# Changing a nanobody's interface with a YolD-like protein

The target, a YolD-like family protein from Bacillaceae: MAHDRGSIKWTSLMIPEHVELLKRTWEELERKQKPMIDEQRQEEINVKLQMALKDALTVEIQYFENHDYHKVKGKIGNIDLQNKHIKIVDHCLPLENIIDVYVD

The starting binder, a nanobody (VHH): QVQLQESGGGLVQAGGSLRLSCAASGSISNLNFIDWDRQAPGKQRELVATIVKNGIGFYADSVKGRFTISRDNAKNTVYLQMNSLKPEDTAVYYCNAEEYPSEYDSYNYWGQGTQVTVSS

This is the structural model for those sequences.
Amino acid sequence: MAHDRGSIKWTSLMIPEHVELLKRTWEELERKQKPMIDEQRQEEINVKLQMALKDALTVEIQYFENHDYHKVKGKIGNIDLQNKHIKIVDHCLPLENIIDVYVD
Amino acid sequence: QVQLQESGGGLVQAGGSLRLSCAASGSISNLNFIDWDRQAPGKQRELVATIVKNGIGFYADSVKGRFTISRDNAKNTVYLQMNSLKPEDTAVYYCNAEEYPSEYDSYNYWGQGTQVTVSS
């Protein structure tokens, strides 16, 4: 049995469902500080993403997490539409956190 | 809430195109996900596409490169452009949406479906 009770600290503060909901709330607040992606930019991102998936291209994904911008570069491995996740390299990203895609 | 109404289904020859519409009775700008599902006779319902609030679309492997999901917030409408249609795309197509307005609230909205038939 693990005697490190670090998970007790998280359990005594919040249950997992509350942590996930709070994370989504924070992400919503951060979006209020960014300009909306206009329709032309949305289309460009959508075209690049479809091309990269079809041809297994390397992409750089910019995503928003924990109040900051992050980037990850690699090939997209799996898109789980049911659970709304995308896997790239060793990252599992909620689809709603993706804000830009660049194809080399 | 939001009520969803699909339209644009019909009969089309293989290789053809159709554009499905999902009209909402209210604003779609705050819906977190809007999905298109399909169900063929005798098969399980499957998700084929989803569009996120920021307008980025994602697709199942079976339709990637052929289908395009888009949204028009001003018209409160989501579209599914279906190109290079195959007989195996024959199904009833459903529009549905998820909304998370607060920490504890989650709402789901479902359309009635529209038939797409692709003849060989």

Residues are numbered sequentially along each chain, without an antibody numbering scheme. All structures and effects here are computed, and none has experimental confirmation.

The site combines a helix, running through target I45, N46 and L49, with a greasy patch formed by target I79, L95 and I98. The binder's CDR2 loop lies across both. Nearby, target K84 packs against binder F33 and T50 and forms salt bridges with binder D35 and E98.

Each mutant is built on the working design, the best so far. It either takes that design's place or is discarded whole.

## K53→R/N54→L

In CDR2, binder K53 has no steady contact. N54 rests on target I37 and hydrogen-bonds to target Q42 and the I98 backbone. The predicted effect on binding, judged against the starting design, is an improvement.

R53 reaches the backbone of target K34, while L54 packs against target M36 and I99 and keeps the backbone bond to Q42. Either arginine's reach or leucine's greasy surface could be responsible. This mutant becomes the working design.

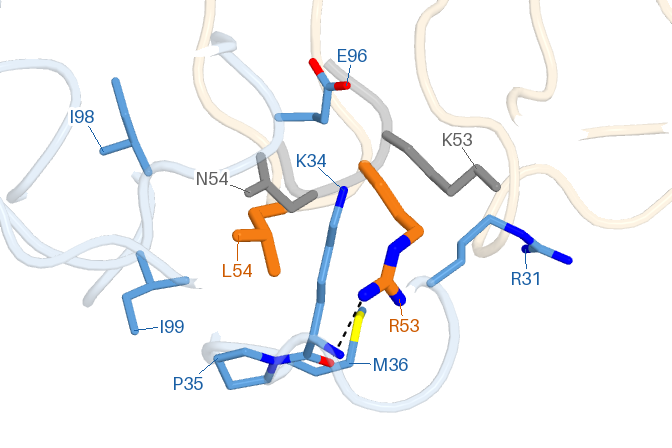
K53→R/N54→L near target K34, M36 and I99, with old side chains gray, new ones orange and target residues blue. In every panel, a dashed line is a polar contact in that particular model; the text follows the consensus of the predictions, so the two can differ.

## L54→N/E103→D

Binder L54 lies against target M36 and I99, while E103 in CDR3 has no steady partner. Predicted affinity is greatly diminished versus the working design.

The binder shifts, and neither new residue finds a lasting contact. Losing the leucine's packing with nothing in return may contribute, though the shorter acid at 103 cannot be ruled out.

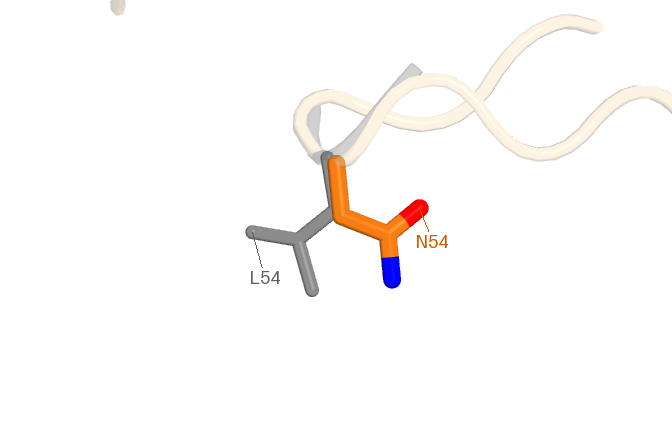
L54→N, with the old binder laid onto the new pose and no target residue close enough to draw.

## L54→N/F58→L/Y107→D

Binder L54 again starts on target M36 and I99. F58 in CDR2 covers target L49, L95 and I98, and Y107 in CDR3 has no steady contact. Under these changes, the interface is expected to become stronger.

The pose shifts, and N54 now hydrogen-bonds to the backbone of target L95 and I98. L58 packs on target I79 and L95, and binder I56 also reaches L95, although binder E98 loses its salt bridge. The smaller residue at 58 may let the loop settle where asparagine can bond. The contrast with the previous mutant suggests that N54's value depends on its context. All three changes enter the working design.

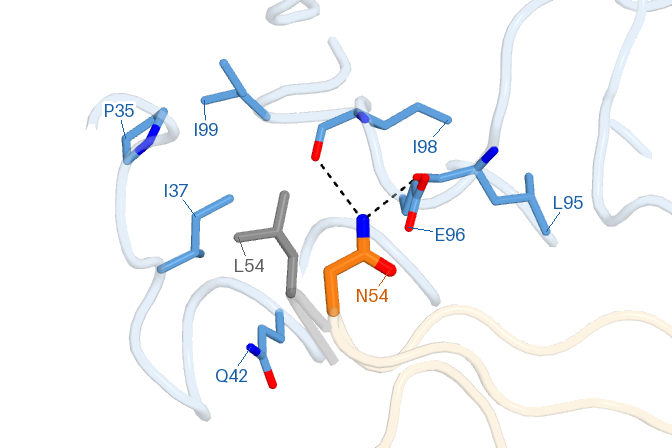
L54→N beside target Q42, L95, E96 and I98.

## N54→S/E98→L

Binder N54 bonds to the target backbone at L95 and I98, while E98 in CDR3 now lacks a steady partner. This mutant is probably far looser than the working design, by prediction.

No reliable pose emerges. Serine may be too short to replace the amide's bonds, and the charge lost at 98 could also matter.

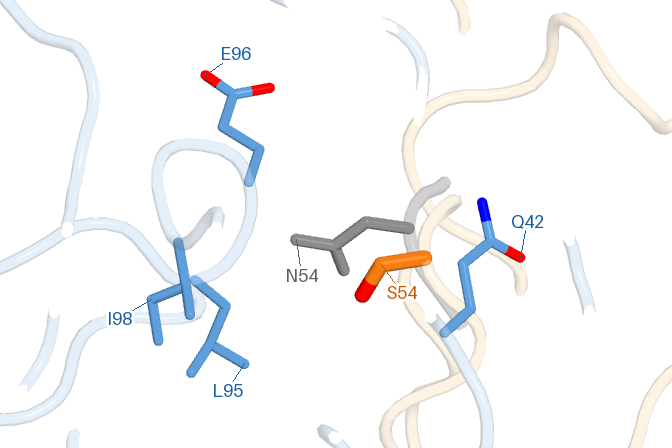
N54→S overlaid on the working design's pose, near target L95, E96 and I98.

## L58→H/Y104→H

Binder L58 sits on target I79 and L95, and Y104 in CDR3 leans on target R24. The binder bearing both histidines is predicted to underperform the working design badly.

Its placement is uncertain, so new contacts cannot be read. A polar imidazole plausibly suits the greasy patch less well than leucine does.

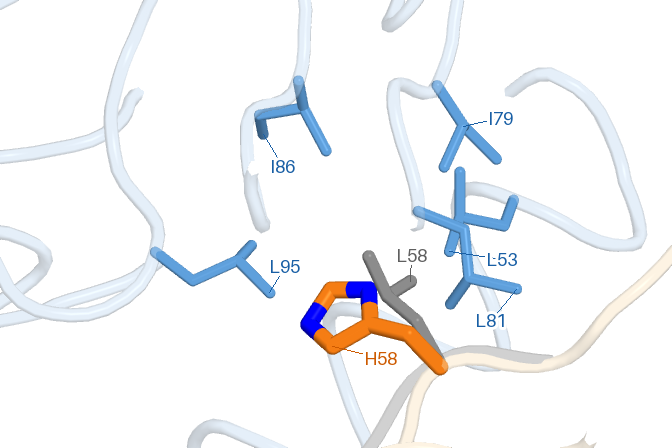
L58→H overlaid on the working design's pose, among target I79, L81, I86 and L95.

## R53→S/N54→F/G57→R

Binder R53 grazes target Q42, N54 holds the target backbone, and G57 bonds through its own backbone to target N46 and Q50. The modelled effect on binding is a large reduction.

S53 makes a backbone bond to target Q42, F54 packs on target I37 and I98, and R57 pairs with target E43. Yet the earlier hydrogen bonds at 54 and 57 vanish, as does binder Y100's contact with target R31. The new interactions apparently cannot repay those losses.

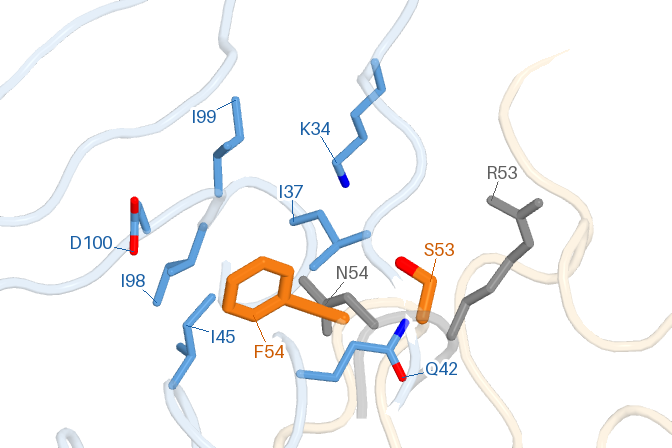
R53→S/N54→F near target I37, Q42 and I98.

## T50→Y/Y59→N/Y100→H

Binder T50 packs against target L81 and K84, Y59 brushes target Q50 and L81, and Y100 in CDR3 rests on target R31. Computed affinity falls far below that of the working design.

The mutant has no dependable pose. Tyrosine may overfill the space threonine occupies, but any of the three changes could be at fault.

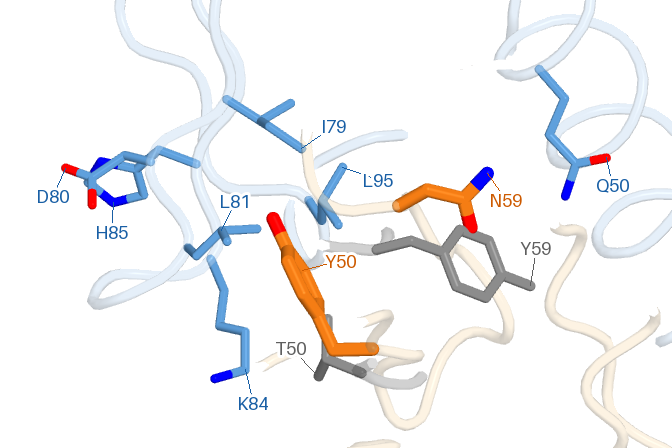
T50→Y/Y59→N near target Q50, L81 and K84.

## R53→F/G55→N/Y104→W

Binder R53 and G55 lightly touch target Q42, with G55 also near target N46. Y104 contacts target R24. The interface is predicted to become much weaker.

No clear binding mode results. Glycine permits backbone angles that other residues find costly, so replacing it may strain CDR2, though the larger rings are suspects too.

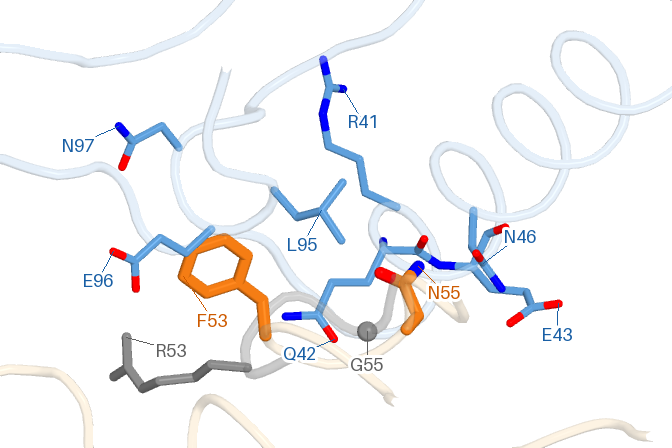
R53→F/G55→N overlaid on the working design's pose, near target Q42, N46 and E96.

## G57→S/L58→V/Y104→Q

Binder G57 bonds to target N46 and Q50, L58 meets target I79 and L95, and Y104 meets target R24. The prediction flags this mutant as probably much looser than the working design.

Its position on the target is unresolved. Serine may crowd the helix, valine may fall short of the patch, and glutamine lacks a flat ring to lay against arginine.

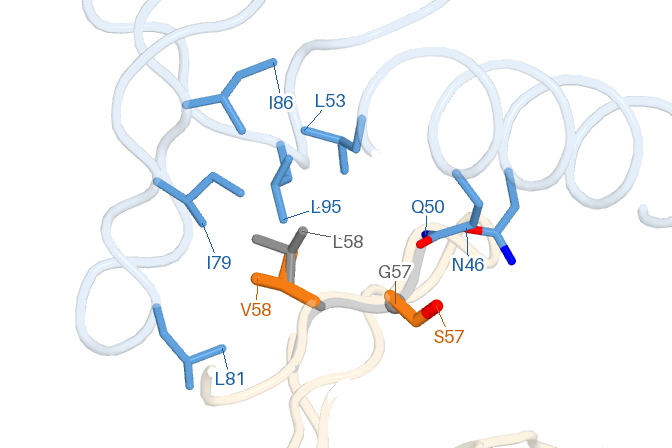
G57→S/L58→V overlaid on the working design's pose, near target N46, Q50, I79 and L95.

## V52→L/N54→S/P101→E

Binder V52 fits against target K84 and L95, N54 bonds to the target backbone, and P101 skims target R31. In the model, this mutant performs far worse than the working design.

It finds no convincing pose. Serine at 54 again accompanies a loss, although extra bulk at 52 or a floppier CDR3 without proline could contribute.

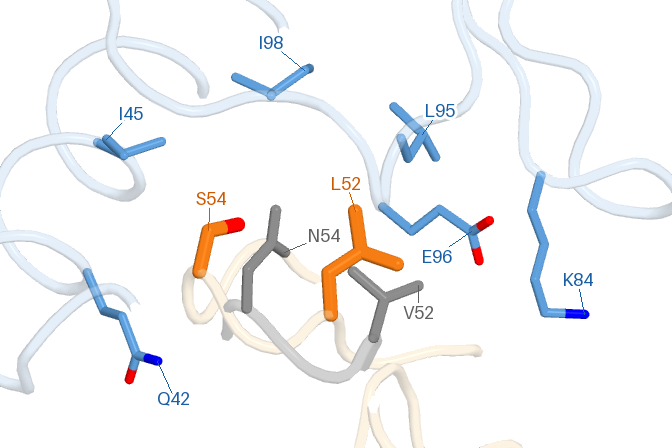
V52→L/N54→S near target K84, L95 and I98.

## I56→Y/Y59→F

Binder I56 nestles among target I45, L49, L95 and I98, while Y59 makes only glancing contact. The expected effect on binding is a steep reduction.

The complex cannot be placed with confidence. Position 59 loses only a hydroxyl, so the likelier cause is a long, polar-tipped ring in a hollow suited to isoleucine.

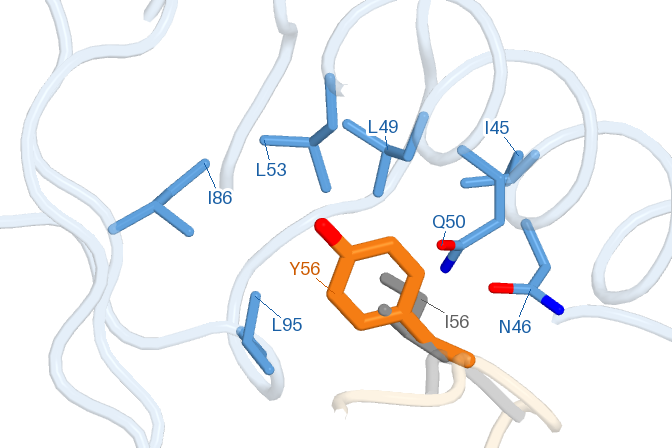
I56→Y overlaid on the working design's pose, among target I45, L49 and L95.

## F33→V/D35→G/N54→Q

In CDR1, binder F33 packs along target K84 and D35 pairs with its charge. N54 bonds to the backbone of target L95 and I98. Predicted affinity is sharply diminished.

No trustworthy pose remains. These changes remove both a ring and a countercharge from beside the lysine, and glutamine may carry its amide too far out.

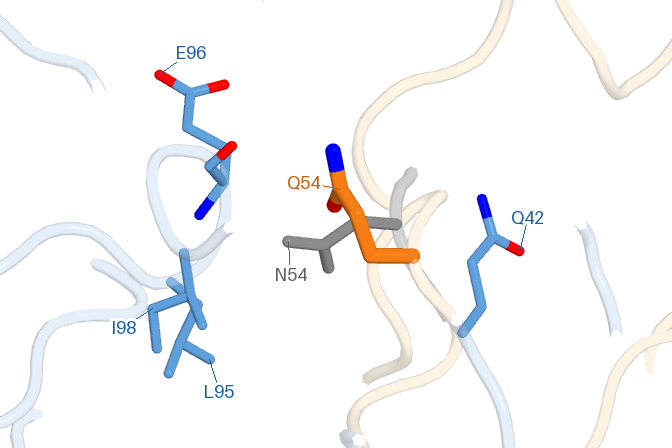
N54→Q overlaid on the working design's pose, near target L95, E96 and I98.

## G57→P/L58→A/Y100→R

Binder G57 bonds to the target helix, L58 covers target I79 and L95, and Y100 lies on target R31. Under these changes, the modelled interface becomes far weaker.

The pose is uncertain, and each change offers a possible reason. Proline has no backbone NH to donate, alanine leaves the patch underfilled, and arginine faces a like charge.

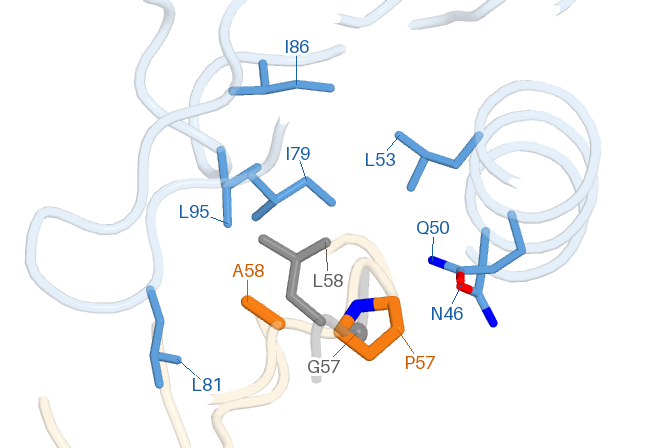
G57→P/L58→A near target N46, Q50, I79 and L95.

## V52→L/N54→S/L58→F

Binder V52 touches target K84 and L95, N54 grips the target backbone, and L58 touches target I79 and L95. This mutant is predicted to be much looser than the working design.

L52 packs on target L95 and E96, and F58 spreads over target L49, I79, L81 and L95. However, S54 makes only a backbone bond to target Q42, binder I56 leaves target L95, and binder Y100 leaves target R31. Broader packing at 58 seems unable to offset the lost anchors.

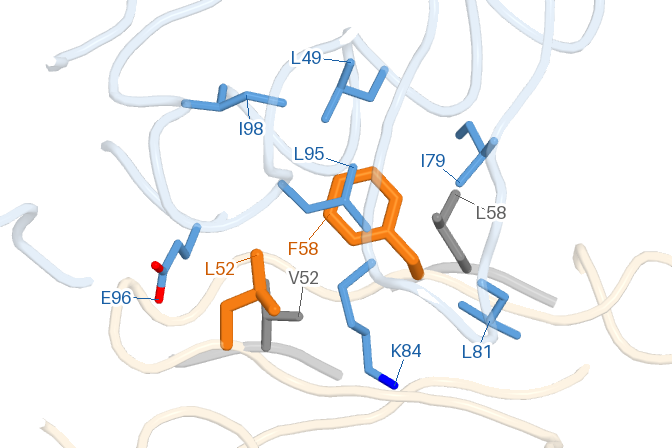
V52→L/L58→F near target L49, I79, L81 and L95.

## D35→E/L58→F

Binder D35 forms the salt bridge with target K84, and L58 sits in the greasy patch. The binder bearing these changes is expected to trail the working design by a wide margin.

No reliable pose appears. Phenylalanine occupied 58 in earlier, well-placed designs, so the longer acid may be upsetting the salt bridge, though neither change is tested alone.

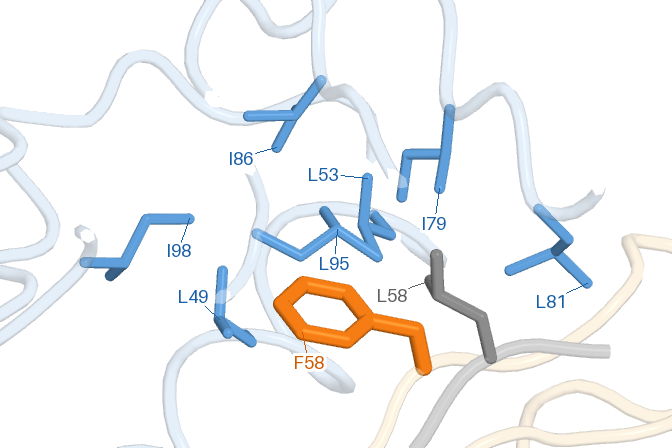
L58→F among target L49, I79, L81 and L95.

## G55→W/Y59→W

Binder G55 lightly contacts target Q42 and N46, as Y59 does target Q50 and L81. The computed effect on binding is a large reduction.

W55 packs on target Q42 and I45, and W59 on target L53 and K54. The pose shifts, bringing binder R53 into a salt bridge with target E96 but close to the like-charged target K34. Binder N54 loses its bonds to the target backbone, and I56 leaves target I45. The bulky rings seem to lever CDR2 out of its seat.

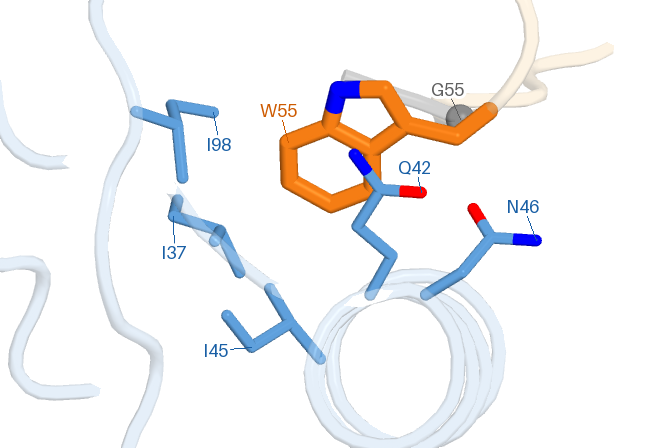
G55→W near target Q42, I45 and N46.

## N54→H/G55→A/Y100→N

Binder N54 bonds to the backbone of target L95 and I98, G55 skirts the helix, and Y100 packs on target R31. Modelled affinity is greatly diminished versus the working design.

The mutant has no settled placement. Histidine may not reproduce the amide's bonding geometry, and the other changes stiffen CDR2 and remove a ring from CDR3.

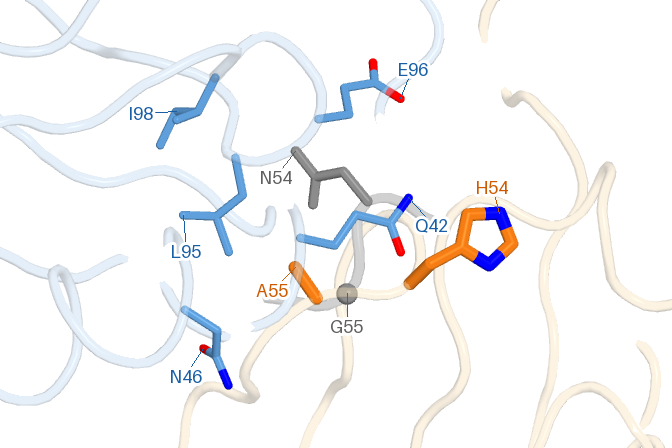
N54→H/G55→A overlaid on the working design's pose, near target Q42, N46, L95 and I98.

## I34→V/Y59→I/D105→S

Binder I34 in CDR1 and D105 in CDR3 have no steady target contact, and Y59 only brushes target Q50 and L81. Under these changes, the interface is predicted to become stronger.

V34 and S105 also lack steady contacts, and I59 merely grazes target I79 and L81. Binder L58 gains target L81, while binder T50 loses it and I56 loses target I98. These contacts do not clearly explain the gain, which may be indirect. All three changes join the working design.

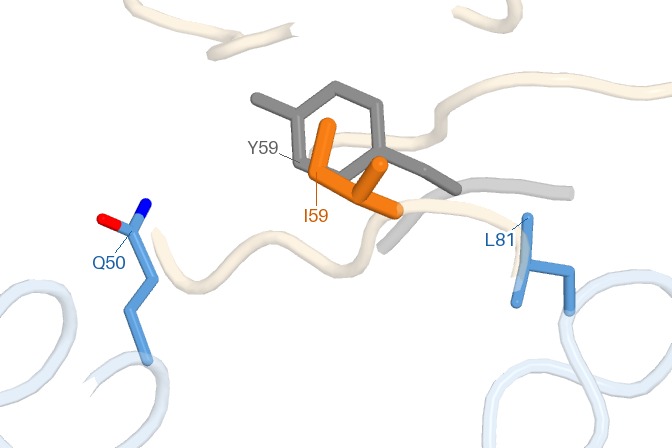
Y59→I near target Q50 and L81.

## G55→A/L58→I/I59→L

Binder G55 makes a backbone bond to target N46, L58 packs on target L81, I86 and L95, and I59 skims target I79 and L81. The prediction marks this mutant as probably far looser than the working design.

A55 keeps the bond and packs on target N46, I58 trades target I86 for I79, and L59 grazes target L81. Elsewhere, binder N54 loses target I37, and binder Y100 and P101 both lose target R31. Small shape changes in CDR2 may thus be enough to unseat CDR3.

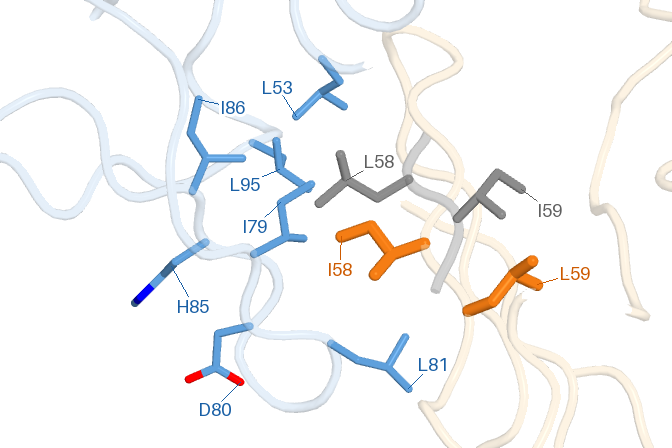
L58→I/I59→L near target I79, L81, I86 and L95.

## What this target wants from a binder

The best design carries I34→V/K53→R/F58→L/Y59→I/D105→S/Y107→D, with position 54 back at asparagine. It has a confidently modelled interface and is predicted to bind far better than the start.

Its sequence: QVQLQESGGGLVQAGGSLRLSCAASGSISNLNFVDWDRQAPGKQRELVATIVRNGIGLIADSVKGRFTISRDNAKNTVYLQMNSLKPEDTAVYYCNAEEYPSEYSSDNYWGQGTQVTVSS

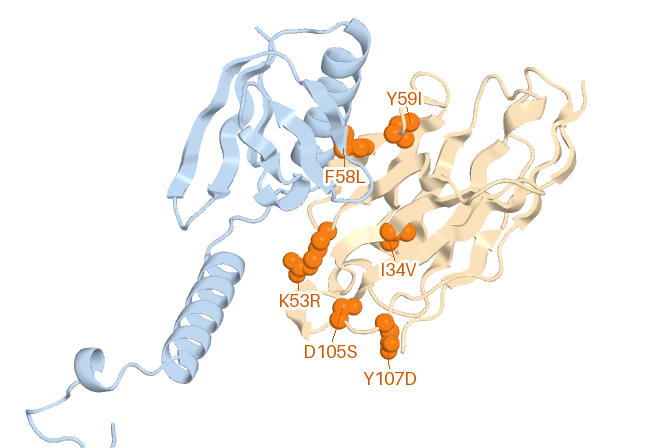
The final complex, with the target pale blue, the binder pale orange and side chains that differ from the start as orange spheres.

Every mutant combines changes, so preferences at single positions remain inferences. The predictions favor a compact CDR2 that fits closely. In the final pose, binder N54 offers an amide to the backbone of target L95, E96 and I98, while G55 and G57 bring the binder's backbone up to target N46. Medium-sized aliphatic side chains cover the greasy surface: binder V52, I56 and L58 converge on target L95, with I56 also reaching target I45 and L58 reaching target L81 and I86.

Around this core, the predictions favor a ring at binder 33 and a short acid at 35, both against target K84. CDR3 adds a further foothold, with binder Y100, P101 and E103 on target R31, and Y104 against target R24 and E28.

On this fit, avoid replacing N54 or the CDR2 glycines, putting large rings or polar groups at 56 and 58, or disturbing the partners of target K84. New contacts are a poor trade in these predictions when they displace the hydrogen bonds and packing already in place.